Engineer: Our target is a bacterial YopX domain-containing protein, possibly just one domain of it. The site combines strands and loops, with hydrophobic side chains among charged ones.

The target sequence: MNTIQYIKDWISNKESFSFFLPDGPQGRPFDKQYLIDGVIENQNGVTIKMSGGIEFEFEGEVQYRDEFCNLIVNGFSVLRYKVNGVVNSEYLEGEFCLNGF

The starting nanobody: QVQLQESGGGLVQPGGSLRLSCAASGDISGIFFVGWYRQSPGKQRELVATISSPGETHHVYSVKGRFTISRENAKNAWYLQMNSLKPEDTGVYYCHAMYYPLHSSWGQGTQVTVSS

Analyst: Every structure and binding effect here is a model's prediction, presumably a sensible guess but not a measurement. Numbering runs sequentially along each chain, not by an antibody scheme.

Engineer: What happens with Thr50Asp in CDR2 and Leu102Met in CDR3? Thr50 touches target Phe101, and Leu102 meets target Phe20, Glu95 and Cys97.

Analyst: The model finds this variant far less likely to bind. Met102 adds target Ile72 and a backbone hydrogen bond to Arg65, while Asp50 stays against Phe101. A charge beside that ring may be costly, but the pair doesn't separate the effects.

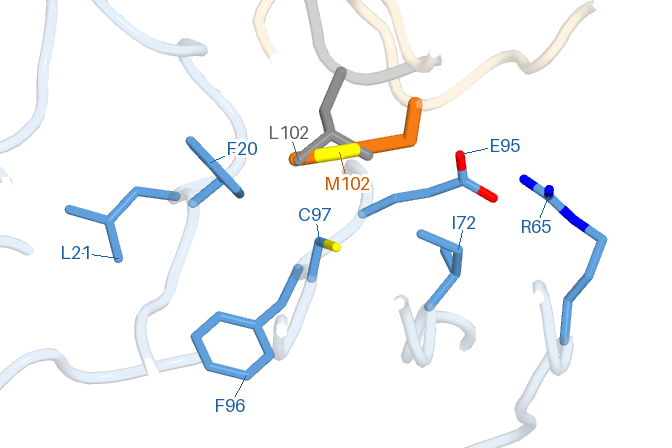
Leu102Met, with the old side chain gray, the new one orange, and target residues including Phe20, Ile72 and Cys97 blue. In every panel, a dashed line is a polar contact in that particular model; the text goes by what most predictions agree on, which may be fewer bonds.

Engineer: And Leu102Met with Ser53Tyr? In CDR2, Ser53 only grazes target Phe30.

Analyst: This one is more likely to bind, by the model, and becomes the parent sequence. Tyr53 lies against target Pro25, Gln26 and Phe30, with a backbone hydrogen bond to Arg28. Met102 keeps leucine's partners and adds target Ile72, Phe96 and the Arg65 backbone bond. The ring plausibly covers the loop while flexible methionine fills a hydrophobic patch, though neither earns sole credit. Asp50 now looks the likelier cause of the earlier loss.

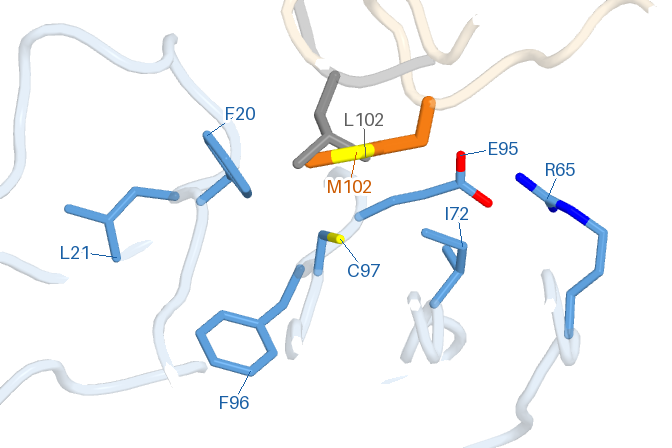
Leu102Met near target Phe20, Arg65, Ile72 and Phe96.

Engineer: What about Pro54Tyr and Ser104Arg? Pro54 in CDR2 touches target Phe30, and Ser104 in CDR3 hydrogen-bonds to target Glu67.

Analyst: Predicted binding becomes much less likely. The pose shifts, with Tyr54 still on Phe30. Arg104 forms salt bridges with target Glu67 and Glu95 but approaches Arg65. That repulsion, or losing proline's rigidity, may outweigh the bridges.

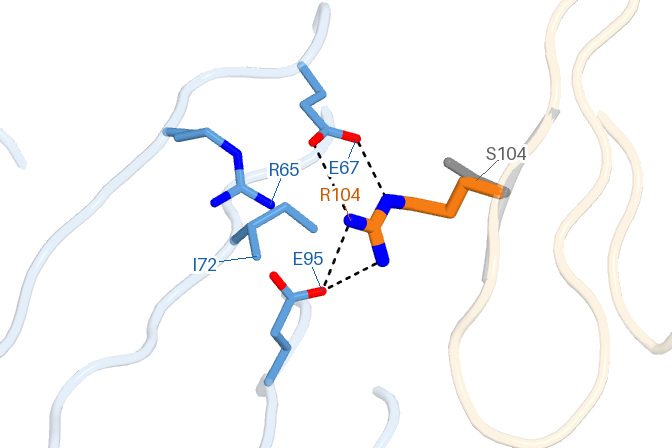
Ser104Arg near target Arg65, Glu67 and Glu95, with the old binder overlaid on the new pose.

Engineer: Phe33Tyr with Met98Asn? Phe33 in CDR1 contacts target Phe20, Cys69, Asn70, Asn99 and Phe101. Met98 in CDR3 contacts target Glu67 and Ile72.

Analyst: Far less likely to bind, according to the model, which cannot place this variant reliably. Both mutations add polarity where close packing may matter, but there are no dependable contacts to check.

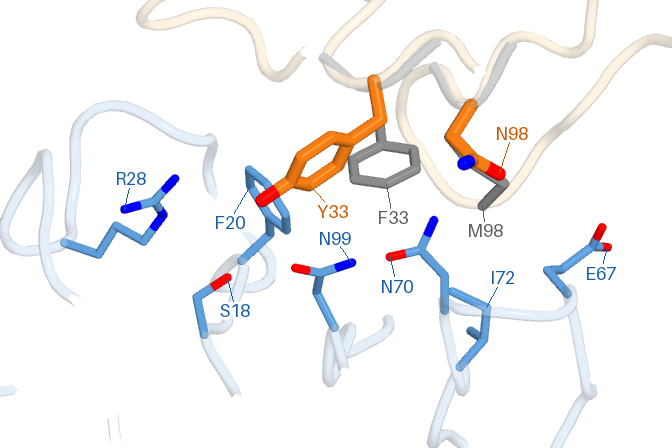
Phe33Tyr and Met98Asn overlaid on the earlier pose, near target Phe20, Glu67, Asn70 and Ile72.

Engineer: How does Phe32Tyr fare alone? This CDR1 ring rests on target Phe20 and Pro25.

Analyst: The modelled chance of binding drops sharply. Tyr32 keeps both partners, but binder Phe33 loses target Asn70, and binder Met98 trades target Glu67 and Ile72 for Phe20. Accommodating the hydroxyl may disturb neighbouring packing.

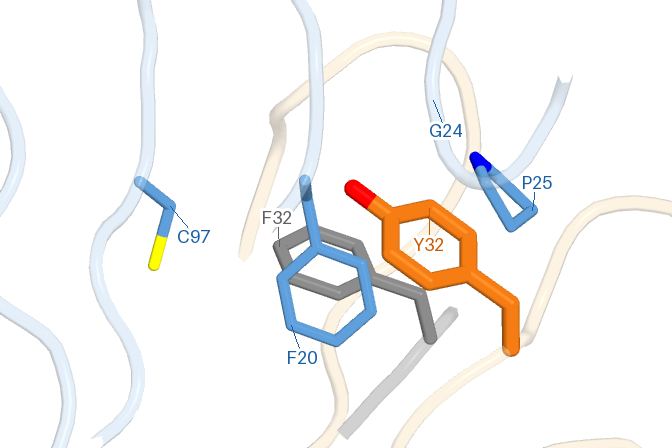
Phe32Tyr beside target Phe20, Gly24 and Pro25.

Engineer: And Ser52Ala in CDR2? The serine just brushes target Phe20.

Analyst: The model makes it more likely to bind, so Ala52 joins the parent sequence. It only skims target Phe20 and Arg28, so contacts don't explain the gain. Perhaps it helps to shed a hydroxyl that has no target partner.

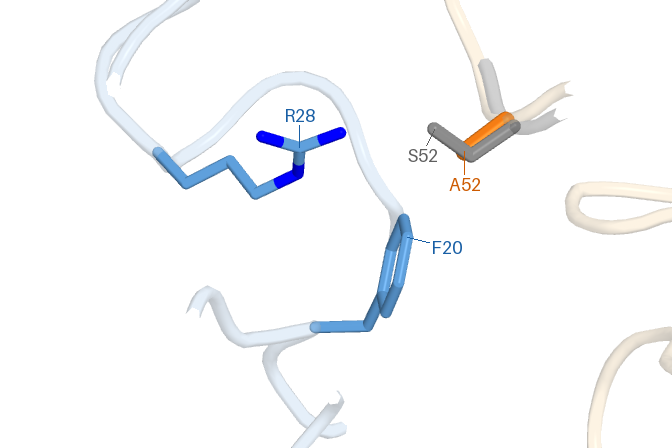
Ser52Ala near target Phe20 and Arg28.

Engineer: What of Phe32Leu with Phe33Tyr? Phe32 still meets target Phe20 and Pro25, and Phe33 now meets target Cys69 and Asn70.

Analyst: Binding is predicted to be far less likely, and no trustworthy pose emerges. Both variants carrying Tyr33 behave this way, which casts suspicion on it without isolating it.

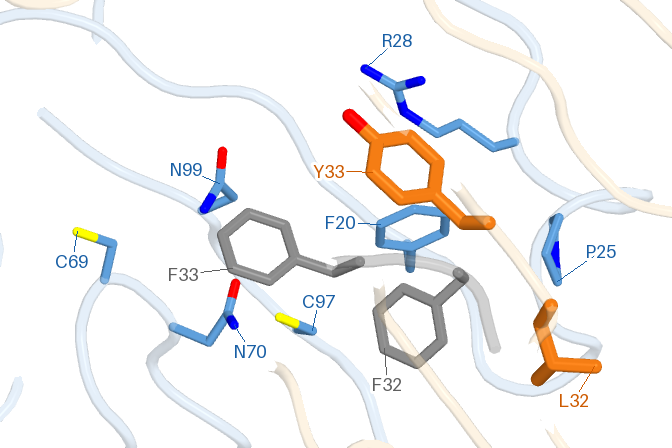
Phe32Leu and Phe33Tyr with target Phe20, Pro25, Cys69 and Asn70.

Engineer: Suppose that ring changes by Phe33Leu, alongside His58Leu. His58 in CDR2 leans on target Phe101.

Analyst: That variant is much less likely to bind in the model. Leu33 moves to target Phe20 and Asn99, Leu58 has no stable partner, and binder Tyr53 loses its backbone bond. Flat rings may fit here better than branched chains.

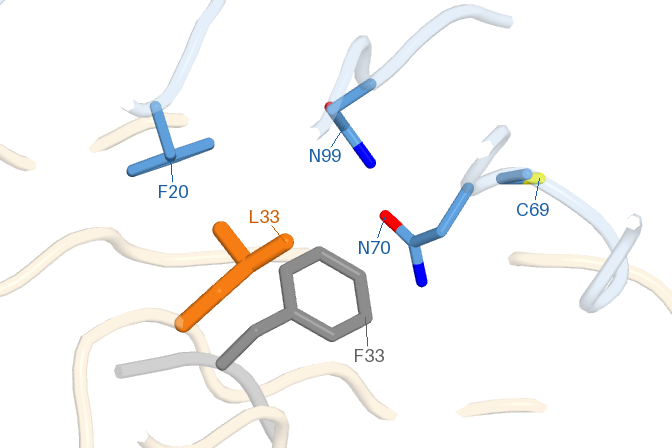
Phe33Leu among target Phe20, Cys69, Asn70 and Asn99.

Engineer: What does Ser104Glu do, given serine's hydrogen bond to target Glu67?

Analyst: It greatly lowers the predicted likelihood of binding. The bond disappears and Glu104 sits near Glu67, so repulsion between the acids is the probable cause.

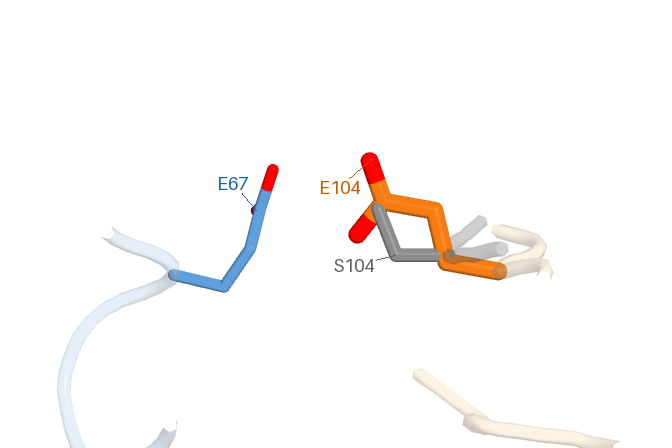
Ser104Glu beside target Glu67.

Engineer: Tyr53Gln with Met102Trp? Tyr53 covers the target's Pro25 loop, and Met102 its patch around Phe20 and Phe96.

Analyst: By the model, binding is far less likely. Gln53 hardly reaches the loop, while Trp102 keeps most partners but loses Phe96. Lost loop packing may be responsible, though tryptophan's bulk could contribute.

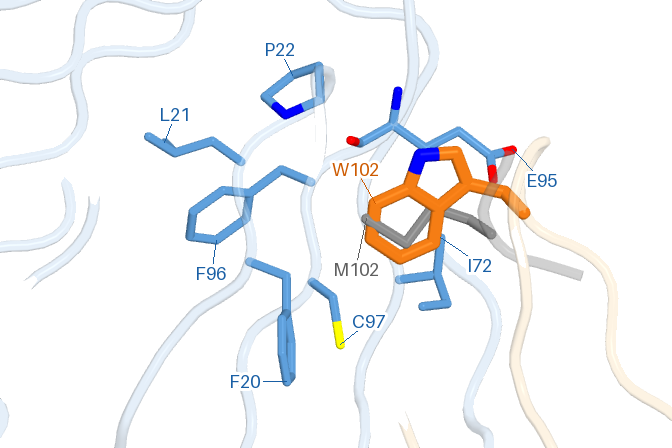
Met102Trp near target Phe20, Ile72, Phe96 and Cys97.

Engineer: How about Tyr53Phe at that loop, with Pro101Thr? Binder Pro101 in CDR3 has only slight contact with target Glu95.

Analyst: The pair comes out much less likely to bind, without a reliable predicted placement. Either tyrosine's hydroxyl or proline's restraint on CDR3 could matter.

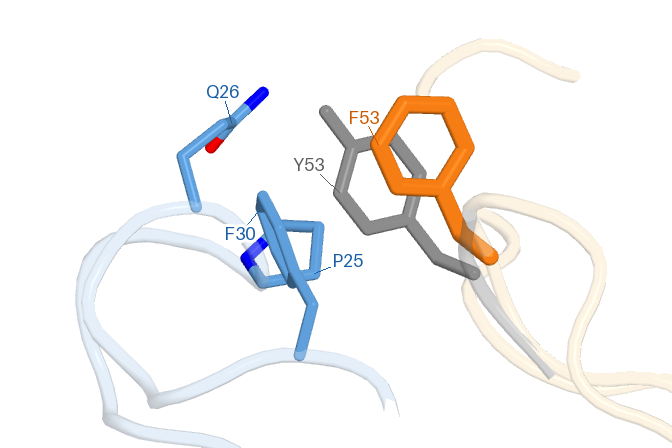
Tyr53Phe overlaid on the earlier pose, by target Pro25, Gln26 and Phe30.

Engineer: And Tyr53Leu alone, replacing the ring against target Pro25, Gln26 and Phe30?

Analyst: Less likely to bind, by the model, though the drop is milder. Leu53 keeps Pro25 and the backbone bond to target Arg28 but loses Gln26 and Phe30. Leucine seems too small to span the loop.

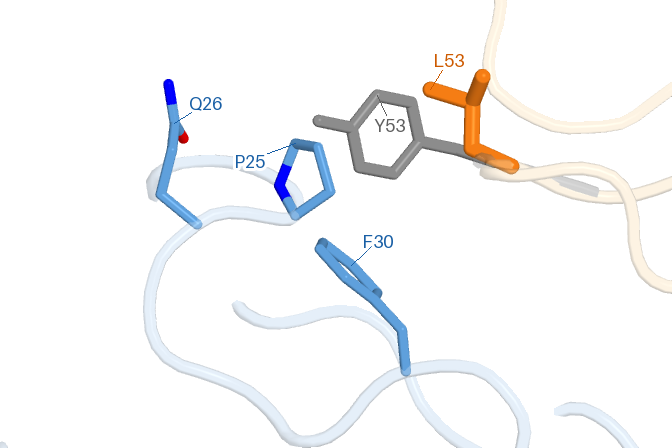
Tyr53Leu by target Pro25, Gln26 and Phe30.

Engineer: Tyr53Ser with His58Leu changes the residues facing that loop and target Phe101. What follows?

Analyst: The predicted chance of binding falls steeply. Leu58 does touch Phe101 here, but Ser53 makes no lasting contact. The missing tyrosine ring probably contributes.

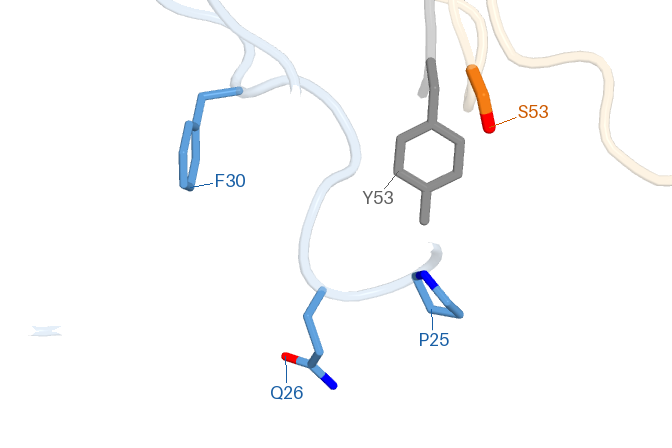
Tyr53Ser with target Pro25, Gln26 and Phe30.

Engineer: What about Phe32Val and Ser104Gly? Phe32 sits on target Phe20 and Pro25, and Ser104 bonds to target Glu67.

Analyst: The model considers this far less likely to bind. Val32 retains both partners, but Gly104 loses the bond, and binder Tyr53, Tyr100 and Met102 all lose some packing. A smaller side chain or a floppier CDR3 could loosen the fit.

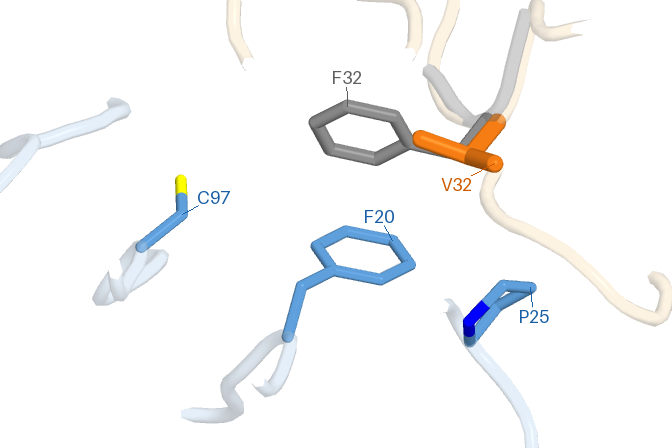
Phe32Val near target Phe20, Pro25 and Cys97.

Engineer: And Phe32Val with Met102Ser, where both original residues touch target Phe20?

Analyst: Binding is much less likely in the prediction, and the pose is too uncertain to read. Removing hydrophobic bulk around Phe20 is a plausible cause.

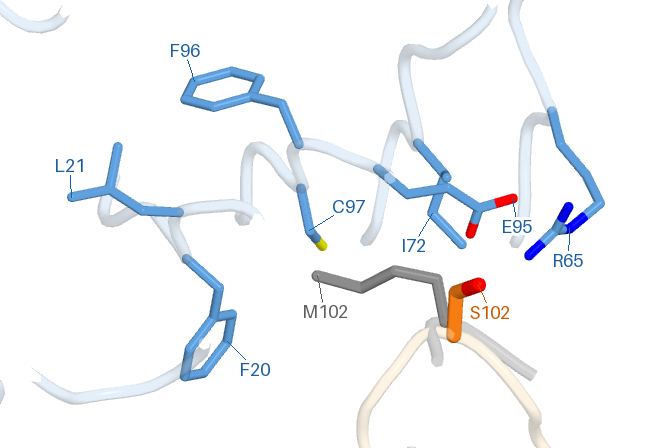
Met102Ser with target Phe20, Ile72, Phe96 and Cys97.

Engineer: Tyr53Ser with Met98Phe? Tyr53 spans the target's Pro25 loop, and Met98 meets target Glu67 and Ile72.

Analyst: This variant is computed to be far less likely to bind. Ser53 merely grazes target Phe30, and Phe98 switches to target Asn70. Binder Tyr100 loses its hydrogen bonds to the backbone of target Leu21 and Gly24, suggesting that the disturbance spreads along the loop.

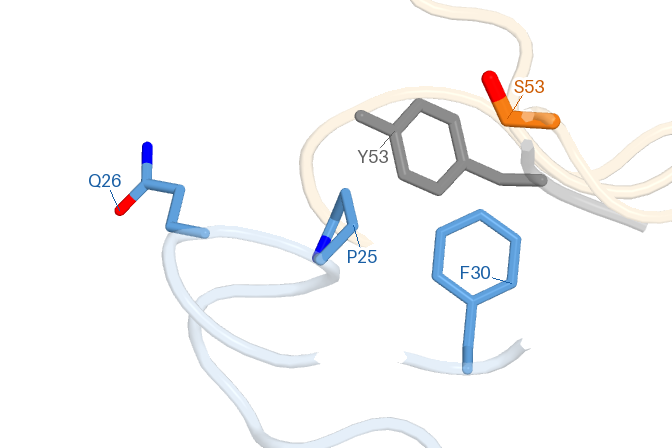
Tyr53Ser near target Pro25, Gln26 and Phe30.

Engineer: Which design comes out best overall?

Analyst: The parent sequence carrying Ser52Ala, Ser53Tyr and Leu102Met. The model is confident in its interface and finds it far more likely to bind than the starting nanobody.

Its sequence: QVQLQESGGGLVQPGGSLRLSCAASGDISGIFFVGWYRQSPGKQRELVATIAYPGETHHVYSVKGRFTISRENAKNAWYLQMNSLKPEDTGVYYCHAMYYPMHSSWGQGTQVTVSS

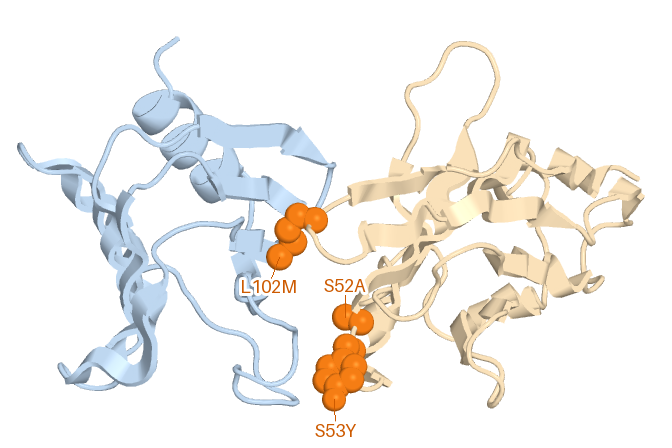
The final complex, with the target pale blue, the binder pale orange and the mutated side chains as orange spheres.

Engineer: So what does this target want from a binder?

Analyst: The predictions favor binder Tyr53 and Tyr100 along the target's Pro25 loop, and flexible, hydrophobic Met102 against target Phe20, Ile72 and Phe96. In the binder they also favor phenylalanines at 32 and 33, a small alanine at 52, and Met98 and hydrogen-bonding Ser104 facing target Glu67. Binder Tyr37 and Trp106 hold target Phe68, while binder Leu47, Thr50 and His58 meet target Phe101.

They argue against an acid at binder position 104, tyrosine at 32 and a smaller side chain at 53. Asp50, Tyr33, Arg104 and replacing the prolines at 54 or 101 also look risky, though that evidence comes only from paired mutations.